Designing a minibinder against a plant DHHA1 domain

The surface this binder covers, on a DHHA1 domain-containing protein from flowering plants (Mesangiospermae), is made of neighboring strands, the start of a helix and loops rich in glycine, lysine and arginine. The binder has 89 residues and meets it mainly with its first and third helices. Every structure and outcome here is computed, and none has been confirmed by experiment.

Target sequence: MQKAVKVATEMADTAIADGKAFCISPIDVGLDPAAAREAVVKVMEKKGLPIMVFSKDAVTNKAVVYAGVPVNGDTSKGLEVSEWLTAALGPIKGRCGKGKGGLAQGQGTHATHMKEAMDIATEFASMKLR

Starting binder sequence: QNFSKLSDEEQLDYAPEGFDMIFEEIDKSGKKITSKKEIGKLIKRRFKKSKSKEDRRRYANAALFYLGPYLPFMNEEDEELKEFLEELQ

Each trial makes replacements in the binder and is compared with the current lead, the best design so far, which at first is the starting one.

1. Q: What happens with serine in place of Phe19 in the first helix and tyrosine in place of Phe65 in the third? A: The design ranks far worse. Originally Phe19 rests on the target's Pro33, and Phe65 lies among its Leu31, Lys62, Val64 and Gln107. The variant cannot be placed reliably on the target, so its contacts are unknown. Both replacements make greasy positions more polar, but their effects cannot be separated here.

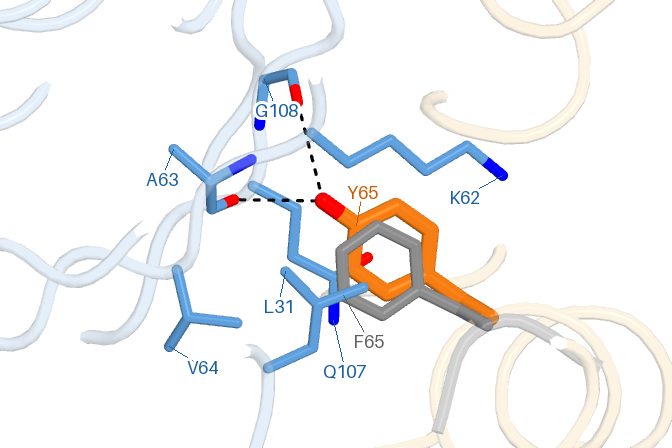
Tyrosine in place of Phe65 near the target's Leu31, Lys62, Val64 and Gln107, with the old side chain gray, the new one orange and target residues blue. The close-ups each come from a single predicted structure, whose polar contacts are dashed; the text goes by what most predictions agree on, which may be fewer bonds.

2. Q: How does the first helix fare with serine in place of Asp13 and alanine in place of Phe23? A: The calculation disfavors the pair. Asp13's salt bridge to the target's Arg95 dwindles to a glancing contact. Phe23 covers the target's Pro33, Ala34, Arg37 and Tyr66, whereas alanine only grazes that tyrosine and Gln105, and the binder shifts. The lost charge, the lost ring or both could be responsible.

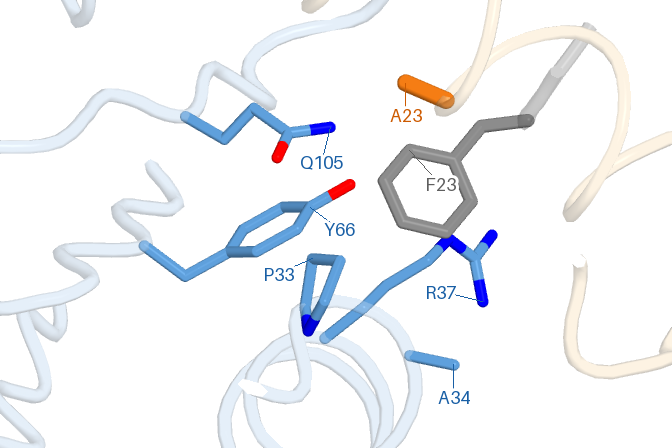
Alanine in place of Phe23, with the target's Pro33, Ala34, Arg37, Tyr66 and Gln105.

3. Q: What does valine in place of Pro16, within the first helix, do? A: It is predicted to bind more tightly, and this design becomes the current lead. Valine keeps proline's contacts with the target's Arg95 and Gln107 and its backbone hydrogen bond to Gln105, but leaves Cys96. The binder's Leu12 and Asp13 gain packing against the target's Gly94 and Arg95 respectively, while its Asp8 loses a salt bridge to Lys62. The helix may simply settle a little differently.

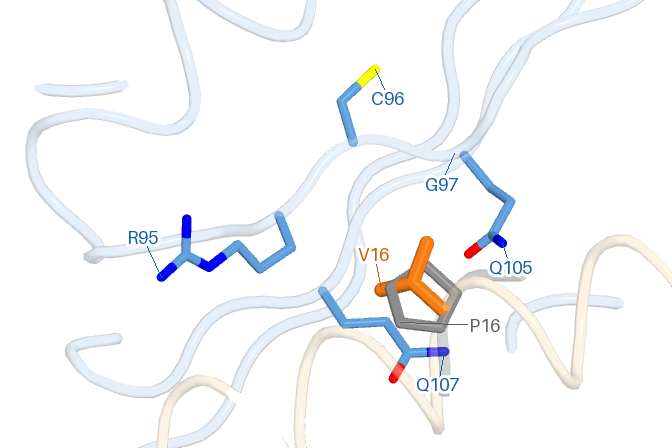
Valine in place of Pro16, with the target's Arg95, Cys96, Gln105 and Gln107.

4. Q: What follows from alanine in place of Val16 and tyrosine in place of Asp20, a helical turn away? A: The variant underperforms badly in silico. Alanine keeps the backbone bond to the target's Gln105 but trades Arg95 and Gln107 for Cys96. Asp20 sits against the target's Gly97 and hydrogen-bonds to Gln105 and the Lys98 backbone; tyrosine merely leans on Lys98. A small carboxylate plausibly suits this loop better than a ring, though the alanine may share the blame.

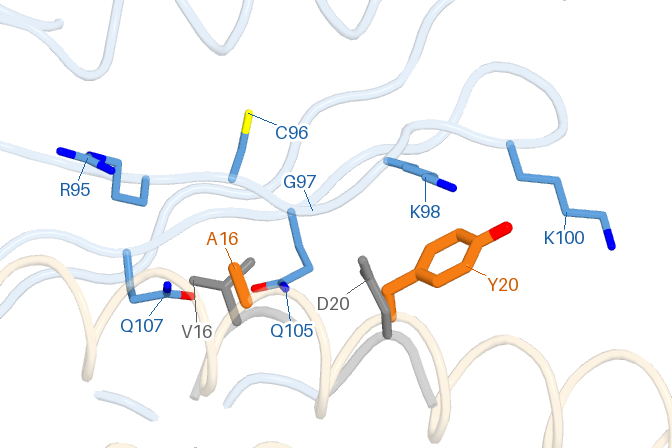
Alanine in place of Val16 and tyrosine in place of Asp20, with the target's Arg95 to Lys98, Gln105 and Gln107.

5. Q: What is the effect of proline in place of Leu71, in the third helix? A: The design is predicted to bind more weakly. Neither residue makes lasting contact with the target, and the binder's Glu9 even gains a salt bridge to Arg95, so the contacts do not explain the loss. Proline lacks a backbone hydrogen-bond donor and may disturb the helix that carries Phe65.

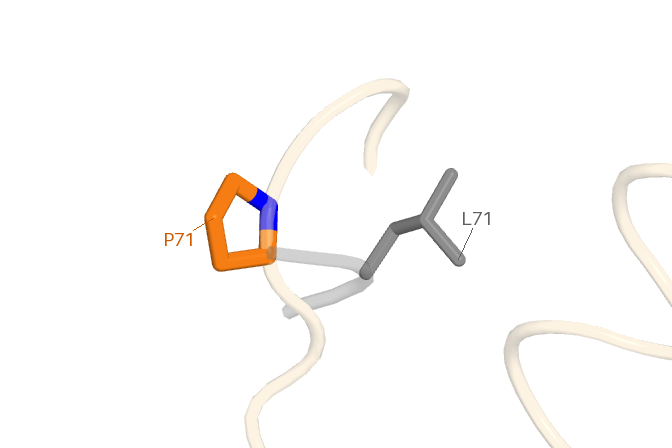
Proline in place of Leu71, with no target residue near enough to draw.

6. Q: How does tyrosine in place of Phe65 do alone? A: It ranks worse. The ring still meets the target's Leu31, Lys62 and Gln107, and tyrosine adds a hydrogen bond to the Ala63 backbone, but contact with Val64 goes. The binder's Leu12 also leaves the target's Thr109. The new bond probably fails to repay the cost of putting a hydroxyl into a partly greasy site.

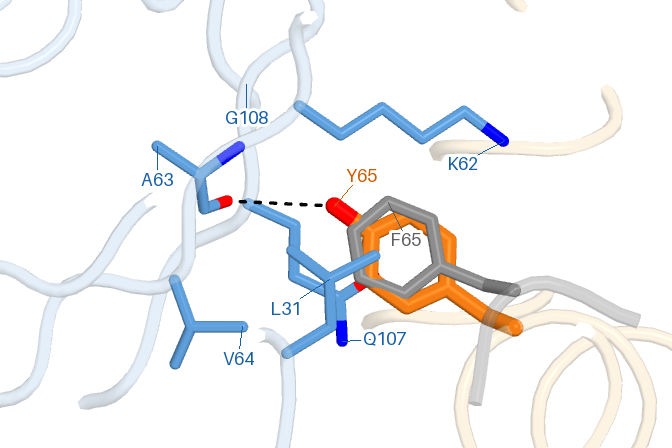
Tyrosine in place of Phe65, with the target's Leu31, Lys62, Ala63, Val64 and Gln107.

7. Q: What about valine in place of Ala15 in the first helix, with serine in place of Thr34 in the following loop? A: The calculation favors the pair, and both are carried forward into the current lead. Position 15 only brushes the target's Gln107 before and after, and position 34 stays out of regular contact. Elsewhere, the binder's Phe65 exchanges the target's Lys62 for Pro33. A subtle reseating is possible, but neither replacement can be credited alone.

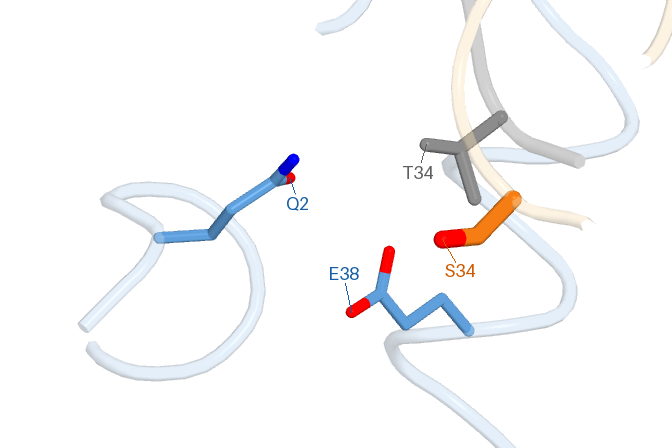
Serine in place of Thr34, with the target's Gln2 and Glu38.

8. Q: What if the first helix now has proline in place of Val16, as it did at the start? A: The design ranks about the same, and valine stays. Proline keeps the backbone bond to the target's Gln105 and touches Arg95 and Cys96 instead of Gln107, which the binder's Val15 now meets. Valine's earlier advantage therefore seems to depend on the surrounding sequence.

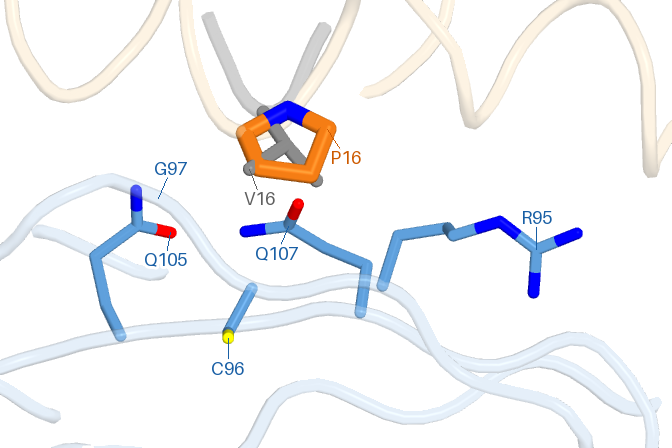
Proline in place of Val16, with the target's Arg95, Cys96, Gln105 and Gln107.

9. Q: How does glutamate in place of Lys31, in the loop after the first helix, combine with proline in place of Leu71? A: Predicted binding is much weaker. Neither position holds on to the target before or after. The binder's Tyr66 gains a hydrogen bond to the target's Asp32, but Lys36 loses its salt bridge to that aspartate and Phe65 leaves Pro33. The damage looks indirect, and proline's earlier showing makes it a suspect.

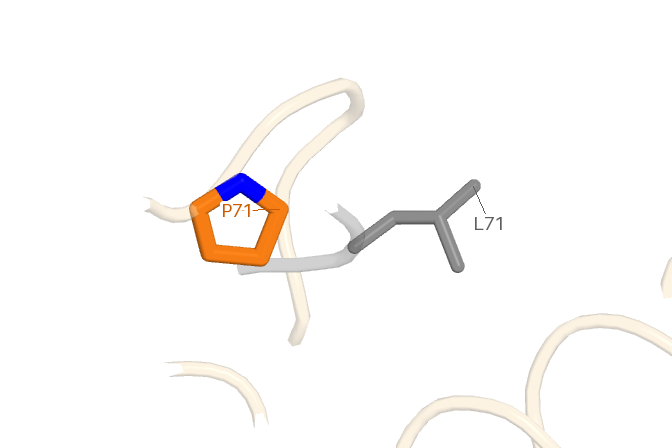
Proline in place of Leu71, with the old binder overlaid on the new pose and no target residue in range.

10. Q: And lysine in place of Ser52, in a later loop, together with proline in place of Leu71? A: This pair is also strongly disfavored by the calculation. Both positions remain free of stable target contacts, yet the bridge from the binder's Lys36 to the target's Asp32 disappears again. The shared proline is the likelier cause, although the lysine is not tested separately.

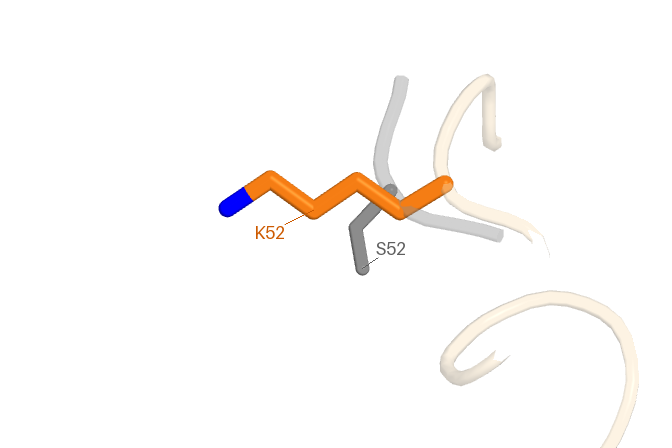
Lysine in place of Ser52, with no target residue close enough to show.

11. Q: What does proline in place of Leu71 do by itself in the current lead? A: It ranks far worse. Position 71 still does not engage the target, but the binder's Lys36 parts from the target's Asp32 and Phe65 from Pro33. Proline alone thus suffices for a large loss, presumably by distorting the binder, and the previous two trials say little about its companions.

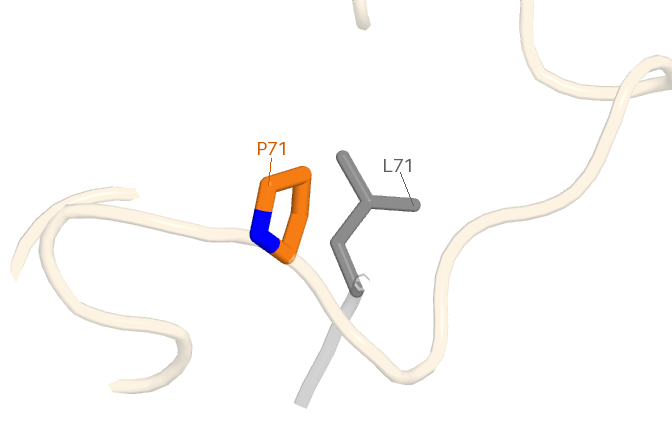
Proline in place of Leu71, with no target residue within drawing distance.

12. Q: What comes of tyrosine in place of Lys32, in the loop after the first helix? A: The calculation shows no real preference, so lysine stays. In the current lead it lies near the target's Lys42, a like charge. Tyrosine removes that pairing, lies against the target's Glu38 and hydrogen-bonds to it. Such contacts may be worth little in a loop where water can compete for them.

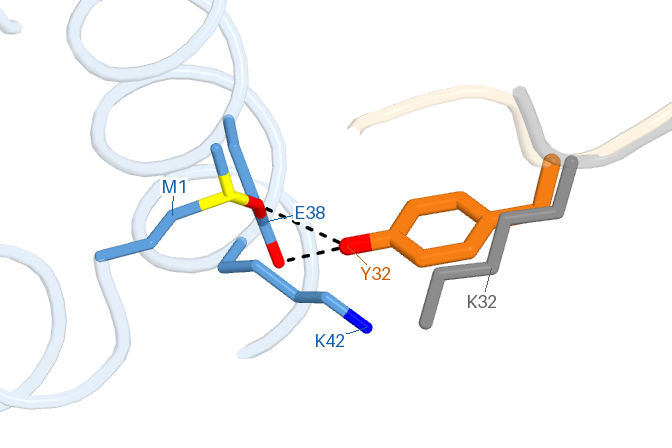
Tyrosine in place of Lys32, with the target's Met1, Glu38 and Lys42.

13. Q: How does the design respond to tyrosine in place of Leu12 in the first helix and alanine in place of Lys36 in the second? A: It is predicted to bind far more weakly. Tyrosine keeps leucine's contacts with the target's Arg95 and Gln107 and adds Thr109. Alanine cannot form lysine's salt bridge to the target's Asp32, and the binder's Phe65 moves from Pro33 to Lys62. The missing bridge is a plausible cause, but the bulkier ring may also matter.

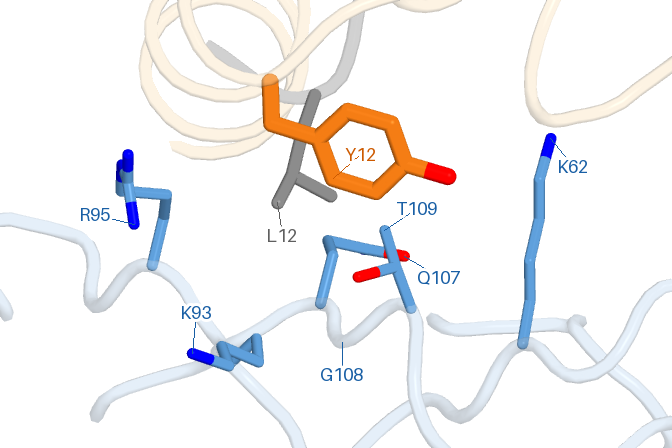
Tyrosine in place of Leu12, with the target's Lys62, Arg95, Gln107 and Thr109.

14. Q: What results from asparagine in place of the binder's Tyr66, in the third helix? A: The design underperforms by a wide margin in silico. Tyrosine only skims the target's Asp32, Pro33 and Ala34, while asparagine hydrogen-bonds to Gln105 and, backbone to backbone, to Ala34. However, the binder's Phe65 loses the target's Leu31 and Pro33, and Val16 loses Gln107. The tyrosine ring may help position its neighbors.

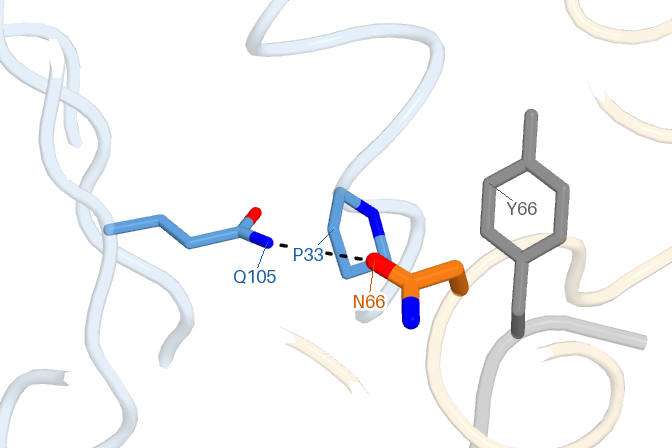
Asparagine in place of the binder's Tyr66, with the target's Pro33 and Gln105 and the old binder overlaid on the new pose.

15. Q: What happens with arginine in place of Lys32, back in the loop? A: The ranking is essentially unchanged, and the current lead stands. Arginine keeps a positive charge near the target's Lys42, just as lysine does. With tyrosine also neutral in effect, this position appears tolerant.

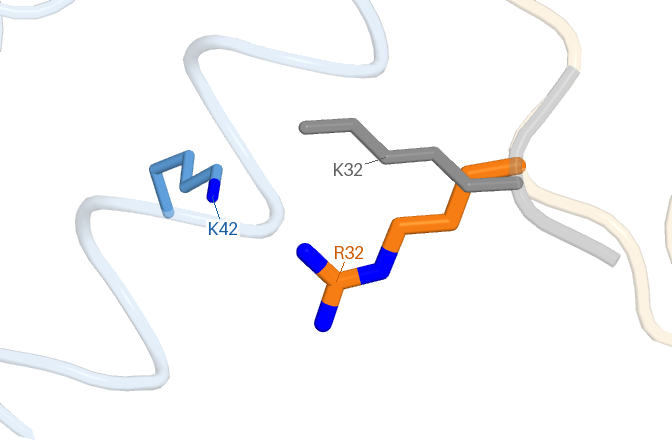
Arginine in place of Lys32, with the target's Lys42.

16. Q: How does tryptophan in place of Ile26, late in the first helix, fare? A: It is disfavored by the calculation. Isoleucine makes only fleeting contact with the target's Arg37, whereas tryptophan settles against Ala34. That added contact does not account for the loss; the large ring may fit poorly between the binder's own helices.

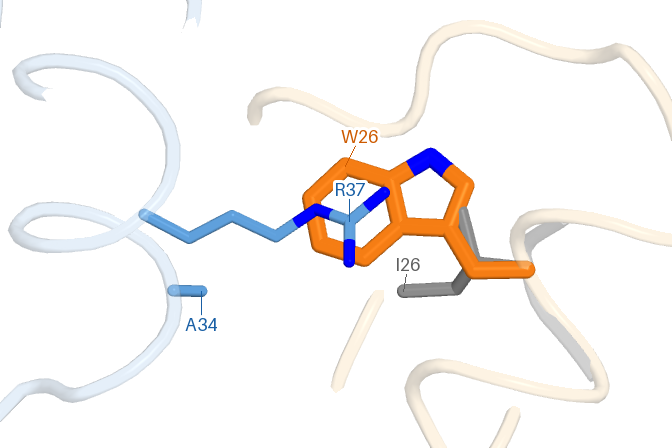
Tryptophan in place of Ile26, with the target's Ala34 and Arg37.

17. Q: What do histidine in place of Leu12 and tyrosine in place of Val16 do to the first helix? A: Together they rank worse. Both old residues lie against the target's Gln107, and leucine also meets Arg95. Histidine reaches Arg95, Gly108 and Thr109, with a backbone hydrogen bond to Gln107. Tyrosine spreads over Arg95, Cys96 and Gly97, bonds to the Cys96 backbone and keeps the bond to Gln105. But the binder's Asp20 loses Gly97 and the Lys98 backbone, and Phe65 loses Pro33. The rings may gain their contacts by displacing more useful ones.

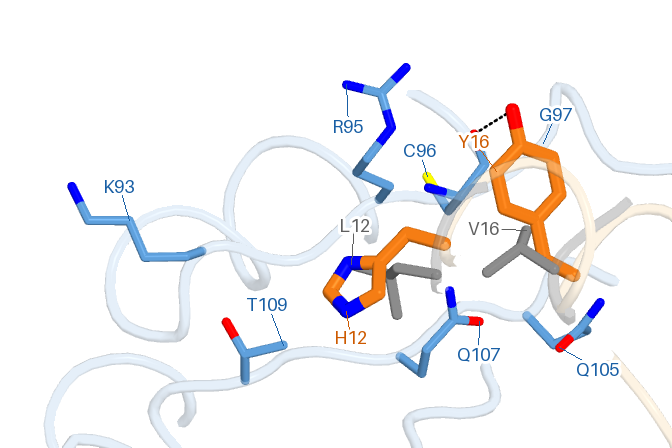
Histidine in place of Leu12 and tyrosine in place of Val16, with the target's Arg95, Cys96, Gly97, Gln105, Gln107 and Thr109.

The best design overall comes from trial 7, with valine in place of both Ala15 and Pro16 and serine in place of Thr34. It ranks far better than the start, and its interface is predicted with confidence.

Final binder sequence: QNFSKLSDEEQLDYVVEGFDMIFEEIDKSGKKISSKKEIGKLIKRRFKKSKSKEDRRRYANAALFYLGPYLPFMNEEDEELKEFLEELQ

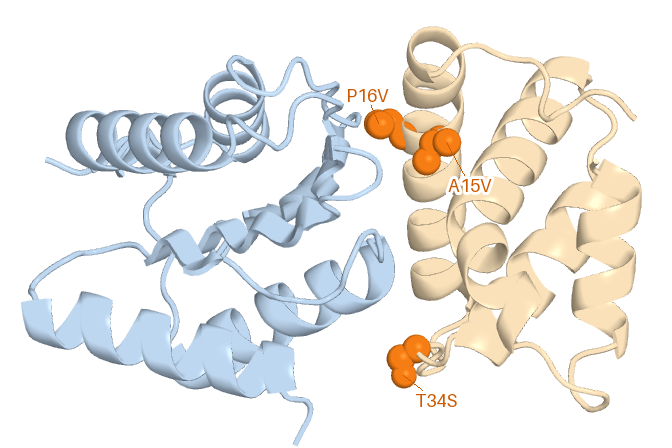
The final complex, with the target pale blue, the binder pale orange and the side chains that differ from the start as orange spheres.

What does this target want from a binder? The predictions favor a nonpolar center: the binder's Phe19, Phe23 and Phe65 gather around the target's Pro33, with Phe65 also reaching Leu31 and Val64. Along the first helix, they favor leucine at 12 and a compact valine or proline at 16, beside the target's Arg95, Gln105 and Gln107, and Asp20 bonding to Gln105 and the Lys98 backbone.

Complementary charges surround this center in the model. The binder's Asp13, Glu24 and Asp27 pair with the target's Arg95, Lys100 and Arg37, and its Lys36 with the target's Asp32. Support for individual residues is strongest at binder positions 65, 66 and 71, where phenylalanine, tyrosine and leucine each beat a lone replacement; most other interface positions are changed only in pairs or not at all.

The predictions disfavor proline at binder position 71, a hydroxyl on the ring at 65, asparagine at 66 and tryptophan at 26, as well as the tested pairs that put bulky rings at 12, 16 or 20. Position 32 accepts lysine, arginine or tyrosine. Above all, they favor preserving the existing fit, since new hydrogen bonds repeatedly fail to compensate when established contacts slip.